A tryptophan flanked by lysines and arginines marks this site on serine acetyltransferase from Bacillaceae, the target of an 81-residue minibinder. The structures described here were generated by models, and all effects on binding were predicted from them rather than measured.

Target sequence: MLPELYYQRLLRKSEYLKSQGKKSAFASKRYNWSLRKLKQVGSKLGFSIHPQSFGPGLKIPHYGSVTVNKKARIGKNCEIHSGVNIGAHKGVAPKIGNNVYIGPGAKIFGNVKIGNNVSIGANSVVTKDLPDNVTVVGVPAKIIKTNTKSQSRRGYDIVKERRQESMSES

Starting binder: EDDDEDEDEDIDFLLEFLDDMEEEFYAFLSEEEYENWDTDDYAKFIKSDSFLQYIADKLASKGFSKATRDYLLSLFEKLVA

This is the structural model for those sequences.
């Protein structure tokens, strides 16, 4: 099993356990245990990602540094590459939509709202809001084109569609 | 809190054992399921009869007494509830 996929399993496990709350000493210990394991594996891969930061369908293609502030919120089907930082500024972290590609070394900081279907080029620095359906590059990031097709893999949507089809006509 | 060392050791064993069993069970998932695993998938998996039976079978294979297996399974049920 690829270590990145194993890390995503631990992430989703920790999210489930967090959603169950601290109903008992057992529940608290299980959640804390899962966070320790997540951090242990994350430190080996260079990942610092918190439960509930990402919607479903997260893809992390390679190990390497990926650091995401606990207050950041990212939608479904995000693809995020090594060297990426998503950070807070003055206590506010980015909010990022669905189907976003975040290229290697990109930096996204502060109170920014990034729309859906956005591609952020390698080593770009994003400090201002981005609308839906754009590709940006540079320092500071500038819009270089409008997107007409998905900027990230939509594997989560495909799997859910197949499950609905297999449950067919009841 | 301070004097629950025996139960804490049993819980630590089960947490590590559970991590190992989850890893082994993931080997049986299809590549597509594996790549797109989400929080709802984990919730269904951990509560499934298939996984509970897998745990019970693995505990039996470790040579524990019936009393020890019954105790560990009761703790496991509390852990995954």
């Amino acid at each position: 099993m690829l270590p990145e996929l194993y890390y995503q399993r631990l992430l989703r496990k920790s999210e489930y356990l967090k959603s169950q709350g601290k109903k008992s000493a057992f529940a608290s210990k299980r959640y804390n245990w899962s966070l320790r394991k997540l951090k242990q594996v994350g430190s080996k891969l260079g990942f610092s990602i918190h439960p509930q930061s990402f919607g479903p369908g997260l893809k992390i293609p390679h190990y390497g540094s990926v650091t995401v502030n606990k207050k950041a919120r990212i939608g479904k089907n995000c693809e995020i590459h090594s060297g990426v930082n998503i950070g807070a500024h003055k206590g506010v972290a980015p909010k990022i939509g669905n189907n976003v590609y975040i290229g290697p070394g990109a930096k996204i900081f502060g109170n920014v709202k990034i729309g859906n279907n956005v591609s952020i080029g390698a080593n770009s620095v994003v400090t201002k809001d981005l609308p839906d359906n754009v590709t940006v590059v540079g320092v500071p990031a500038k819009i270089i084109k409008t997107n007409t097709k998905s900027q990230s893999r939509r594997g989560y949507d495909i799997v859910k569609e197949r499950r609905q089809e297999s449950m067919s006509e009841s | 809190e301070d004097d629950d060392e025996d139960e804490d050791e049993d819980i630590d064993f089960l947490l590590e054992f559970l991590d190992d069993m989850e890893e082994e069970f993931y080997a049986f998932l299809s590549e597509e399921e594996y790549e797109n695993w989400d929080t709802d998938d984990y919730a269904k998996f951990i509560k499934s009869d298939s996984f509970l039976q897998y745990i019970a079978d693995k505990l039996a294979s470790k040579g524990f007494s019936k009393a020890t297996r019954d105790y560990l399974l009761s703790l496991f049920e509390k852990l995954v509830a």

That tryptophan, Trp33, lay against the binder's first helix, as did the target's Lys13, Phe26 and Lys29. The binder's following loop reached target Tyr156, its second helix covered Tyr16, and its fourth met Phe26. Each step changed the parent, the best design up to that point, and was compared with it.

## Step 1: I11E

I11E moved predicted binding in neither direction. In the first helix, Ile11 had rested against the target's Phe26 and Lys29. Glutamate kept the ring contact and formed a salt bridge with the lysine. Other contacts came and went, and lost hydrogen bonds to target Arg9 and Tyr16 may have offset the gains. The parent was retained.

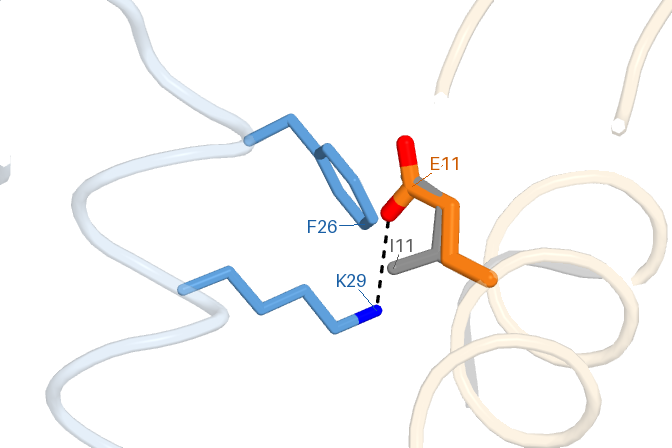
I11E beside target Phe26 and Lys29, with the old side chain gray, the new one orange and target residues blue. The close-ups each come from a single predicted structure, whose polar contacts are dashed; only those that persist from model to model count as bonds in the text.

## Step 2: D38T

The short version for D38T was likely no change in binding. The loop residue Asp38 had made a hydrogen bond to target Tyr156 and a salt bridge with Lys160. Threonine lost both while still touching the tyrosine, suggesting that these links contributed little in this pose. The change was set aside.

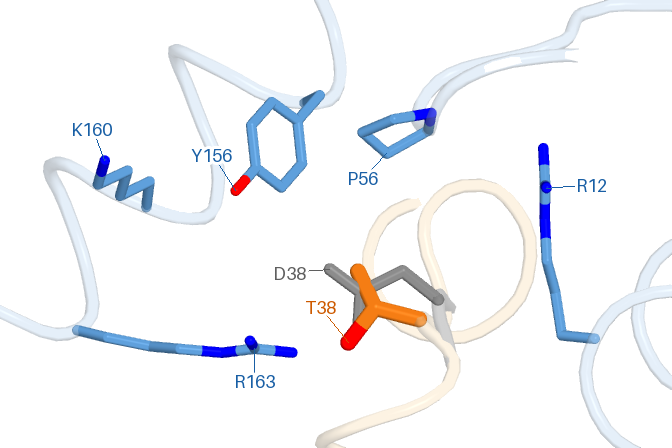
D38T with target Arg12, Pro56, Tyr156, Lys160 and Arg163.

## Step 3: V80Q

V80Q left the design an equally good binder in the model. Val80, in the fourth helix, had only grazed target Arg30, and glutamine merely brushed Tyr16. The position appeared too peripheral for the exchange to matter, and the parent stood.

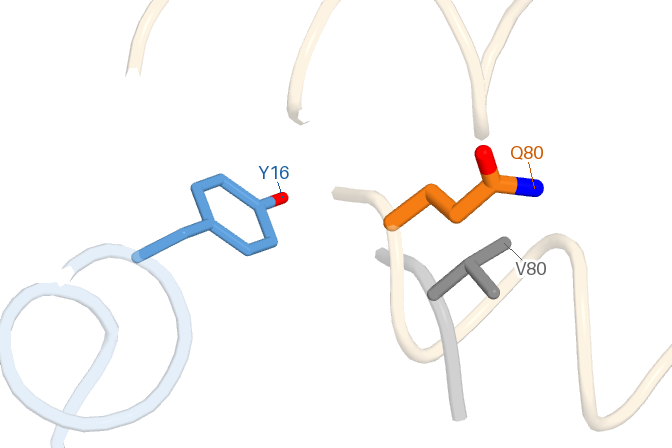
V80Q near target Tyr16, with the old binder laid onto the new pose.

## Step 4: L15V/E23D/Y34D

With L15V/E23D/Y34D, association was predicted to be more favorable, and this design became the parent. In the first helix, Val15 kept leucine's contacts with target Lys29, Arg30 and Trp33 and added Phe26. Where Glu23 had simply leaned on target Tyr6, the shorter Asp23 also hydrogen-bonded to it and paired with Lys37. In the loop, Asp34 largely gave up tyrosine's contacts with target Met1, Leu5 and Arg9.

The pose shifted, bringing binder Glu16 and Asp19 against Trp33. A better fit along this basic, aromatic face was a plausible cause, but no single change could be credited.

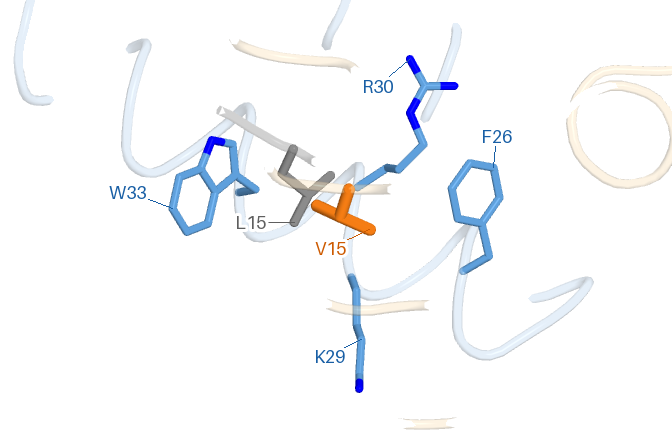
L15V among target Phe26, Lys29, Arg30 and Trp33.

## Step 5: E33Y

For E33Y, computed binding stayed about level. Glu33, in the binder's loop, had skimmed target Met1, Leu5 and Arg9, and tyrosine found no lasting partner. A ring with no surface to cover presumably had little to offer, and it was not kept.

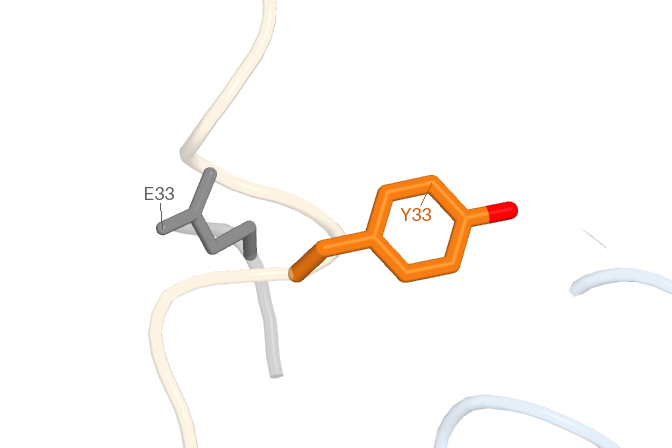
E33Y, with the old binder laid onto the new pose and no target residue close enough to draw.

## Step 6: K44R

K44R, in brief, likely made no difference to binding. Lys44 in the second helix had formed a salt bridge with target Glu165, whereas arginine sat near the like charge of Arg163. New contacts, including a bridge from binder Asp41 to that same Arg163, may have compensated. The parent remained.

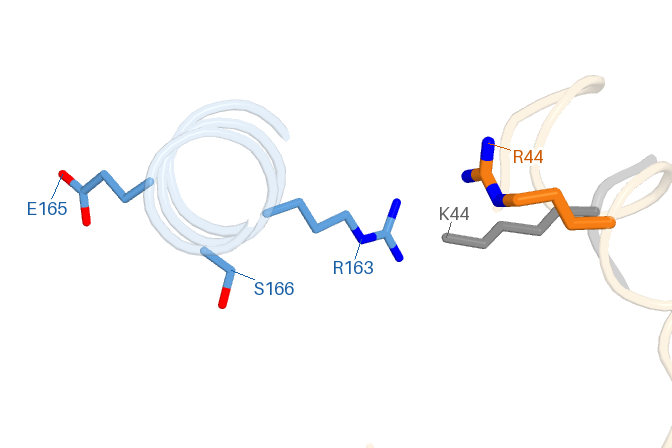
K44R near target Arg163, Glu165 and Ser166.

## Step 7: E16D/D23S/D40N

E16D/D23S/D40N left a far weaker predicted binder and was discarded. Shortening Glu16 nearly removed its contact with target Trp33. Ser23 scarcely reached target Tyr6 and had no charge to offer Lys37, while binder position 40 had no stable contact before or after. The binder's Asp38 also lost its links to Arg12 and Gly57. Both helix and loop seemed to loosen, though the damage could not be divided among the changes.

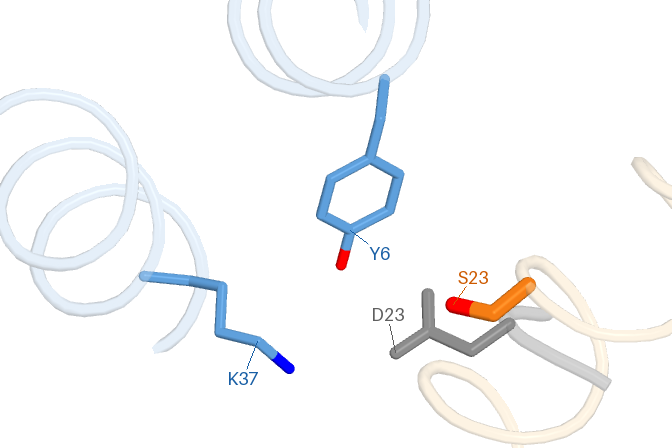
D23S with target Tyr6 and Lys37.

## Step 8: D19R

For the binder carrying D19R, modelled association was strongly disfavored, and the parent was kept. Asp19, in the first helix, had bridged target Lys13 and Lys37 while hydrogen-bonding to Trp33. The variant could not be placed reliably, so its contacts were unknown. A long, positive side chain between two lysines probably replaced attraction with repulsion.

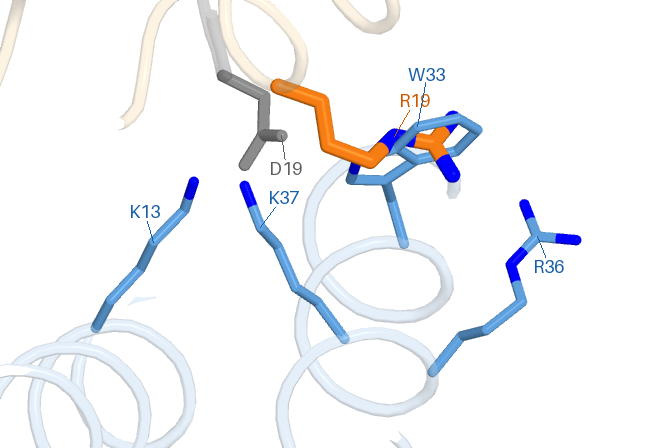
D19R laid onto the earlier design's pose, with target Lys13, Trp33, Arg36 and Lys37.

## Step 9: V15W/L29A/T39Y

V15W/L29A/T39Y sent predicted binding downward. Trp15 still met target Phe26 and Arg30 but lost Lys29 and Trp33. In the second helix, Thr39 had hydrogen-bonded to target Glu15 and touched Tyr16; tyrosine lay against Leu5 instead. Binder Ala29 gained only a glancing contact with target Met1. The pose shifted, perhaps to accommodate the bulky rings, although neither was tested alone. None of the changes was carried forward.

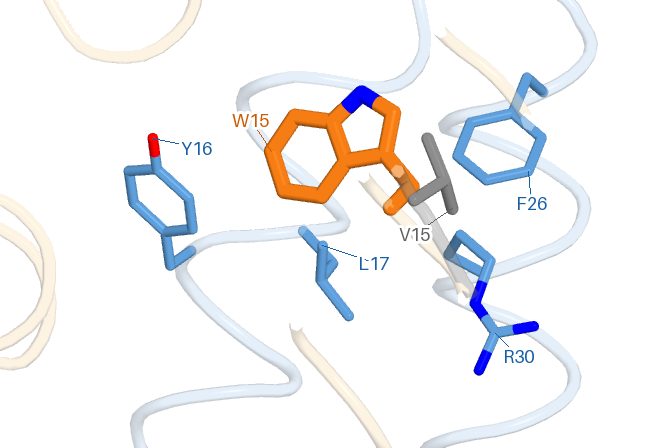
V15W with target Tyr16, Leu17, Phe26 and Arg30, the old binder laid onto the new pose.

## Step 10: D40L

The verdict on D40L was likely worse binding, and it was dropped. Neither side chain at this second-helix position held a steady target contact, so direct interactions did not explain the result. The cost may have come through a shift in pose, in which binder Trp37 left target Arg9 and Arg12 for Gly57 and Gly155.

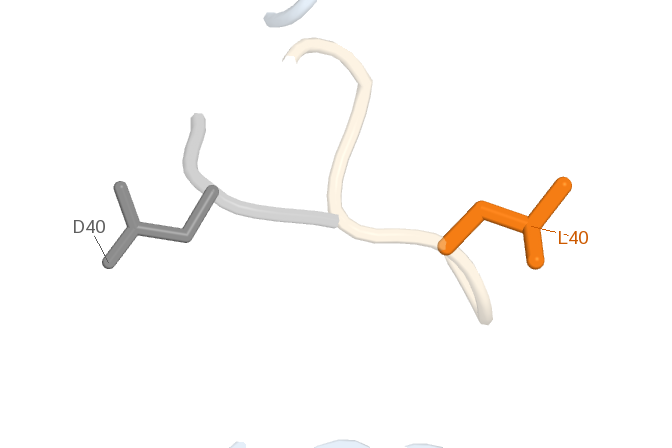
D40L, with the old binder overlaid on the new pose and no target residue within drawing range.

## Step 11: K44I

K44I left a binder of about the same expected strength and was not adopted. Isoleucine gave up the salt bridge to target Glu165, and binder Asp41 again paired with Arg163. Together with K44R, this suggested that the original bridge was replaceable.

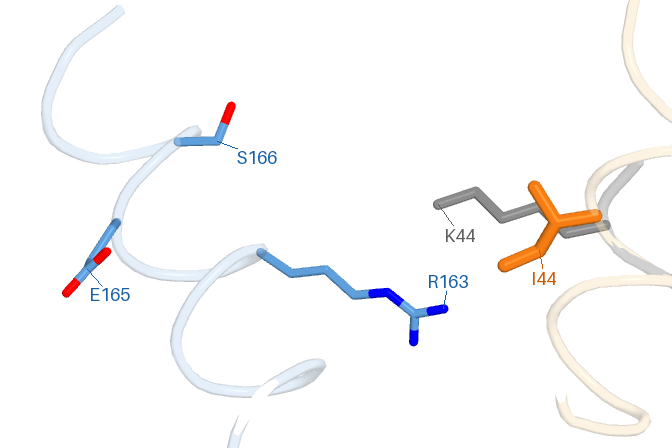
K44I near target Arg163, Glu165 and Ser166.

## Step 12: L79F

With L79F, computed association was favored over that of the parent. Leu79, in the fourth helix, had touched only target Phe26. Phenylalanine also reached Tyr16, Leu17, Gln20, Ala27 and Arg30. The broader ring apparently filled a largely nonpolar recess between the target's helices. This design became the parent.

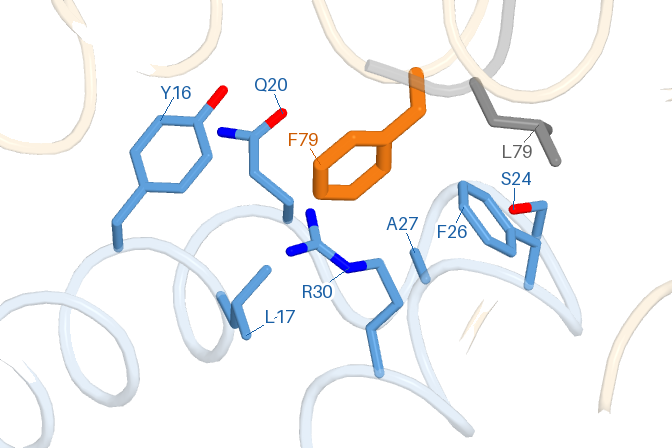
L79F among target Tyr16, Leu17, Gln20, Phe26, Ala27 and Arg30.

## Step 13: D23S

For D23S alone, the predicted direction of binding was downward. Serine preserved a hydrogen bond to target Tyr6 but lost the packing against it and the salt bridge with Lys37. A hydroxyl therefore seemed an incomplete substitute for the carboxylate, which may also account for part of the loss in step 7. Asp23 stayed.

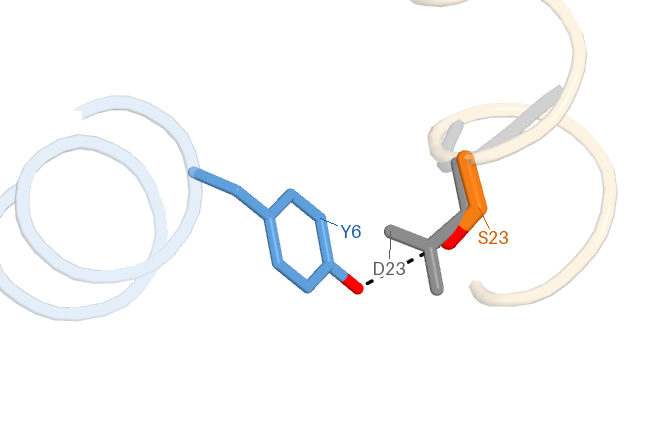
D23S beside target Tyr6, with the old binder laid onto the new pose.

## Step 14: D38T

In short, D38T on this parent likely weakened binding and was rejected. Since the shift in step 4, binder Asp38 had held a salt bridge with target Arg12 and a hydrogen bond to the Gly57 backbone. Threonine kept only the contact with Pro56. An aspartate that was dispensable in step 2 appeared to matter once it had different partners.

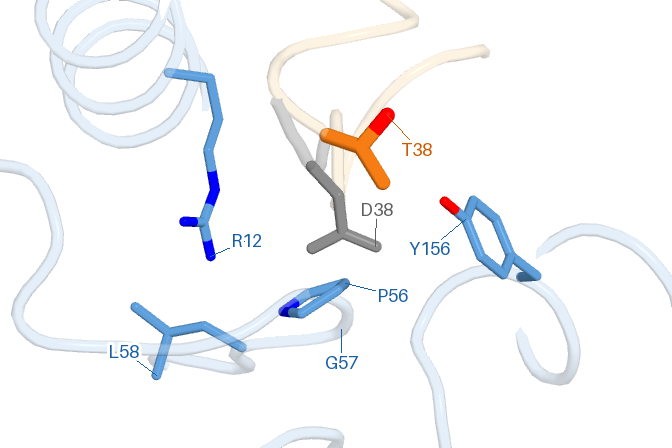
D38T with target Arg12, Pro56, Gly57, Leu58 and Tyr156.

## Step 15: I11E

I11E now left a stronger predicted binder and was carried forward. As in step 1, glutamate stayed against target Phe26 and turned a packing contact with Lys29 into a salt bridge. This time no contacts were lost elsewhere, which may explain why the same local chemistry gave a net gain.

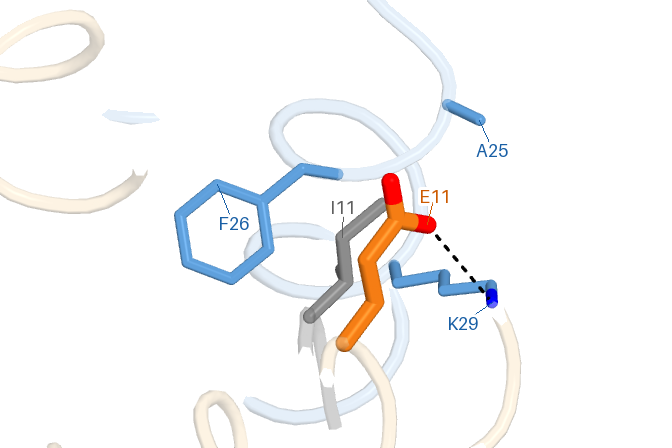
I11E with target Ala25, Phe26 and Lys29.

## What the target favored

The best design carried I11E/L15V/E23D/Y34D/L79F. Its interface was modelled with confidence, and it was predicted to bind far better than the start.

Final binder: EDDDEDEDEDEDFLVEFLDDMEDEFYAFLSEEEDENWDTDDYAKFIKSDSFLQYIADKLASKGFSKATRDYLLSLFEKFVA

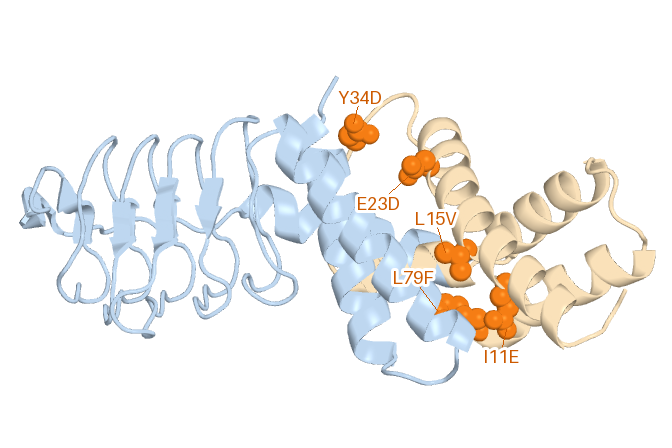
The final complex, with the target pale blue, the binder pale orange and side chains that differ from the start as orange spheres.

The predictions favored an acidic first helix facing the target's basic side chains. Binder Asp8, Glu11 and Asp12 gathered around Lys29, while Asp19, Glu22 and Asp23 engaged Lys13, Arg30 and Lys37 between them. In the loop, Asp38 suited target Arg12 and the Gly57 backbone once the pose brought them together.

The favored nonpolar side chains seemed to match the available space: compact Val15 against target Phe26 and Trp33, and aromatic Phe79 beside Leu17, Phe26 and Ala27. The binder's Thr39, Tyr42, Ala43 and Ile46 covered target Tyr16, while the changes tried at binder positions 33, 44 and 80 made little difference.

The predictions argued against arginine at binder position 19, serine at 23, threonine at 38 in the final pose, leucine at 40, and the combination that put large rings at 15 and 39.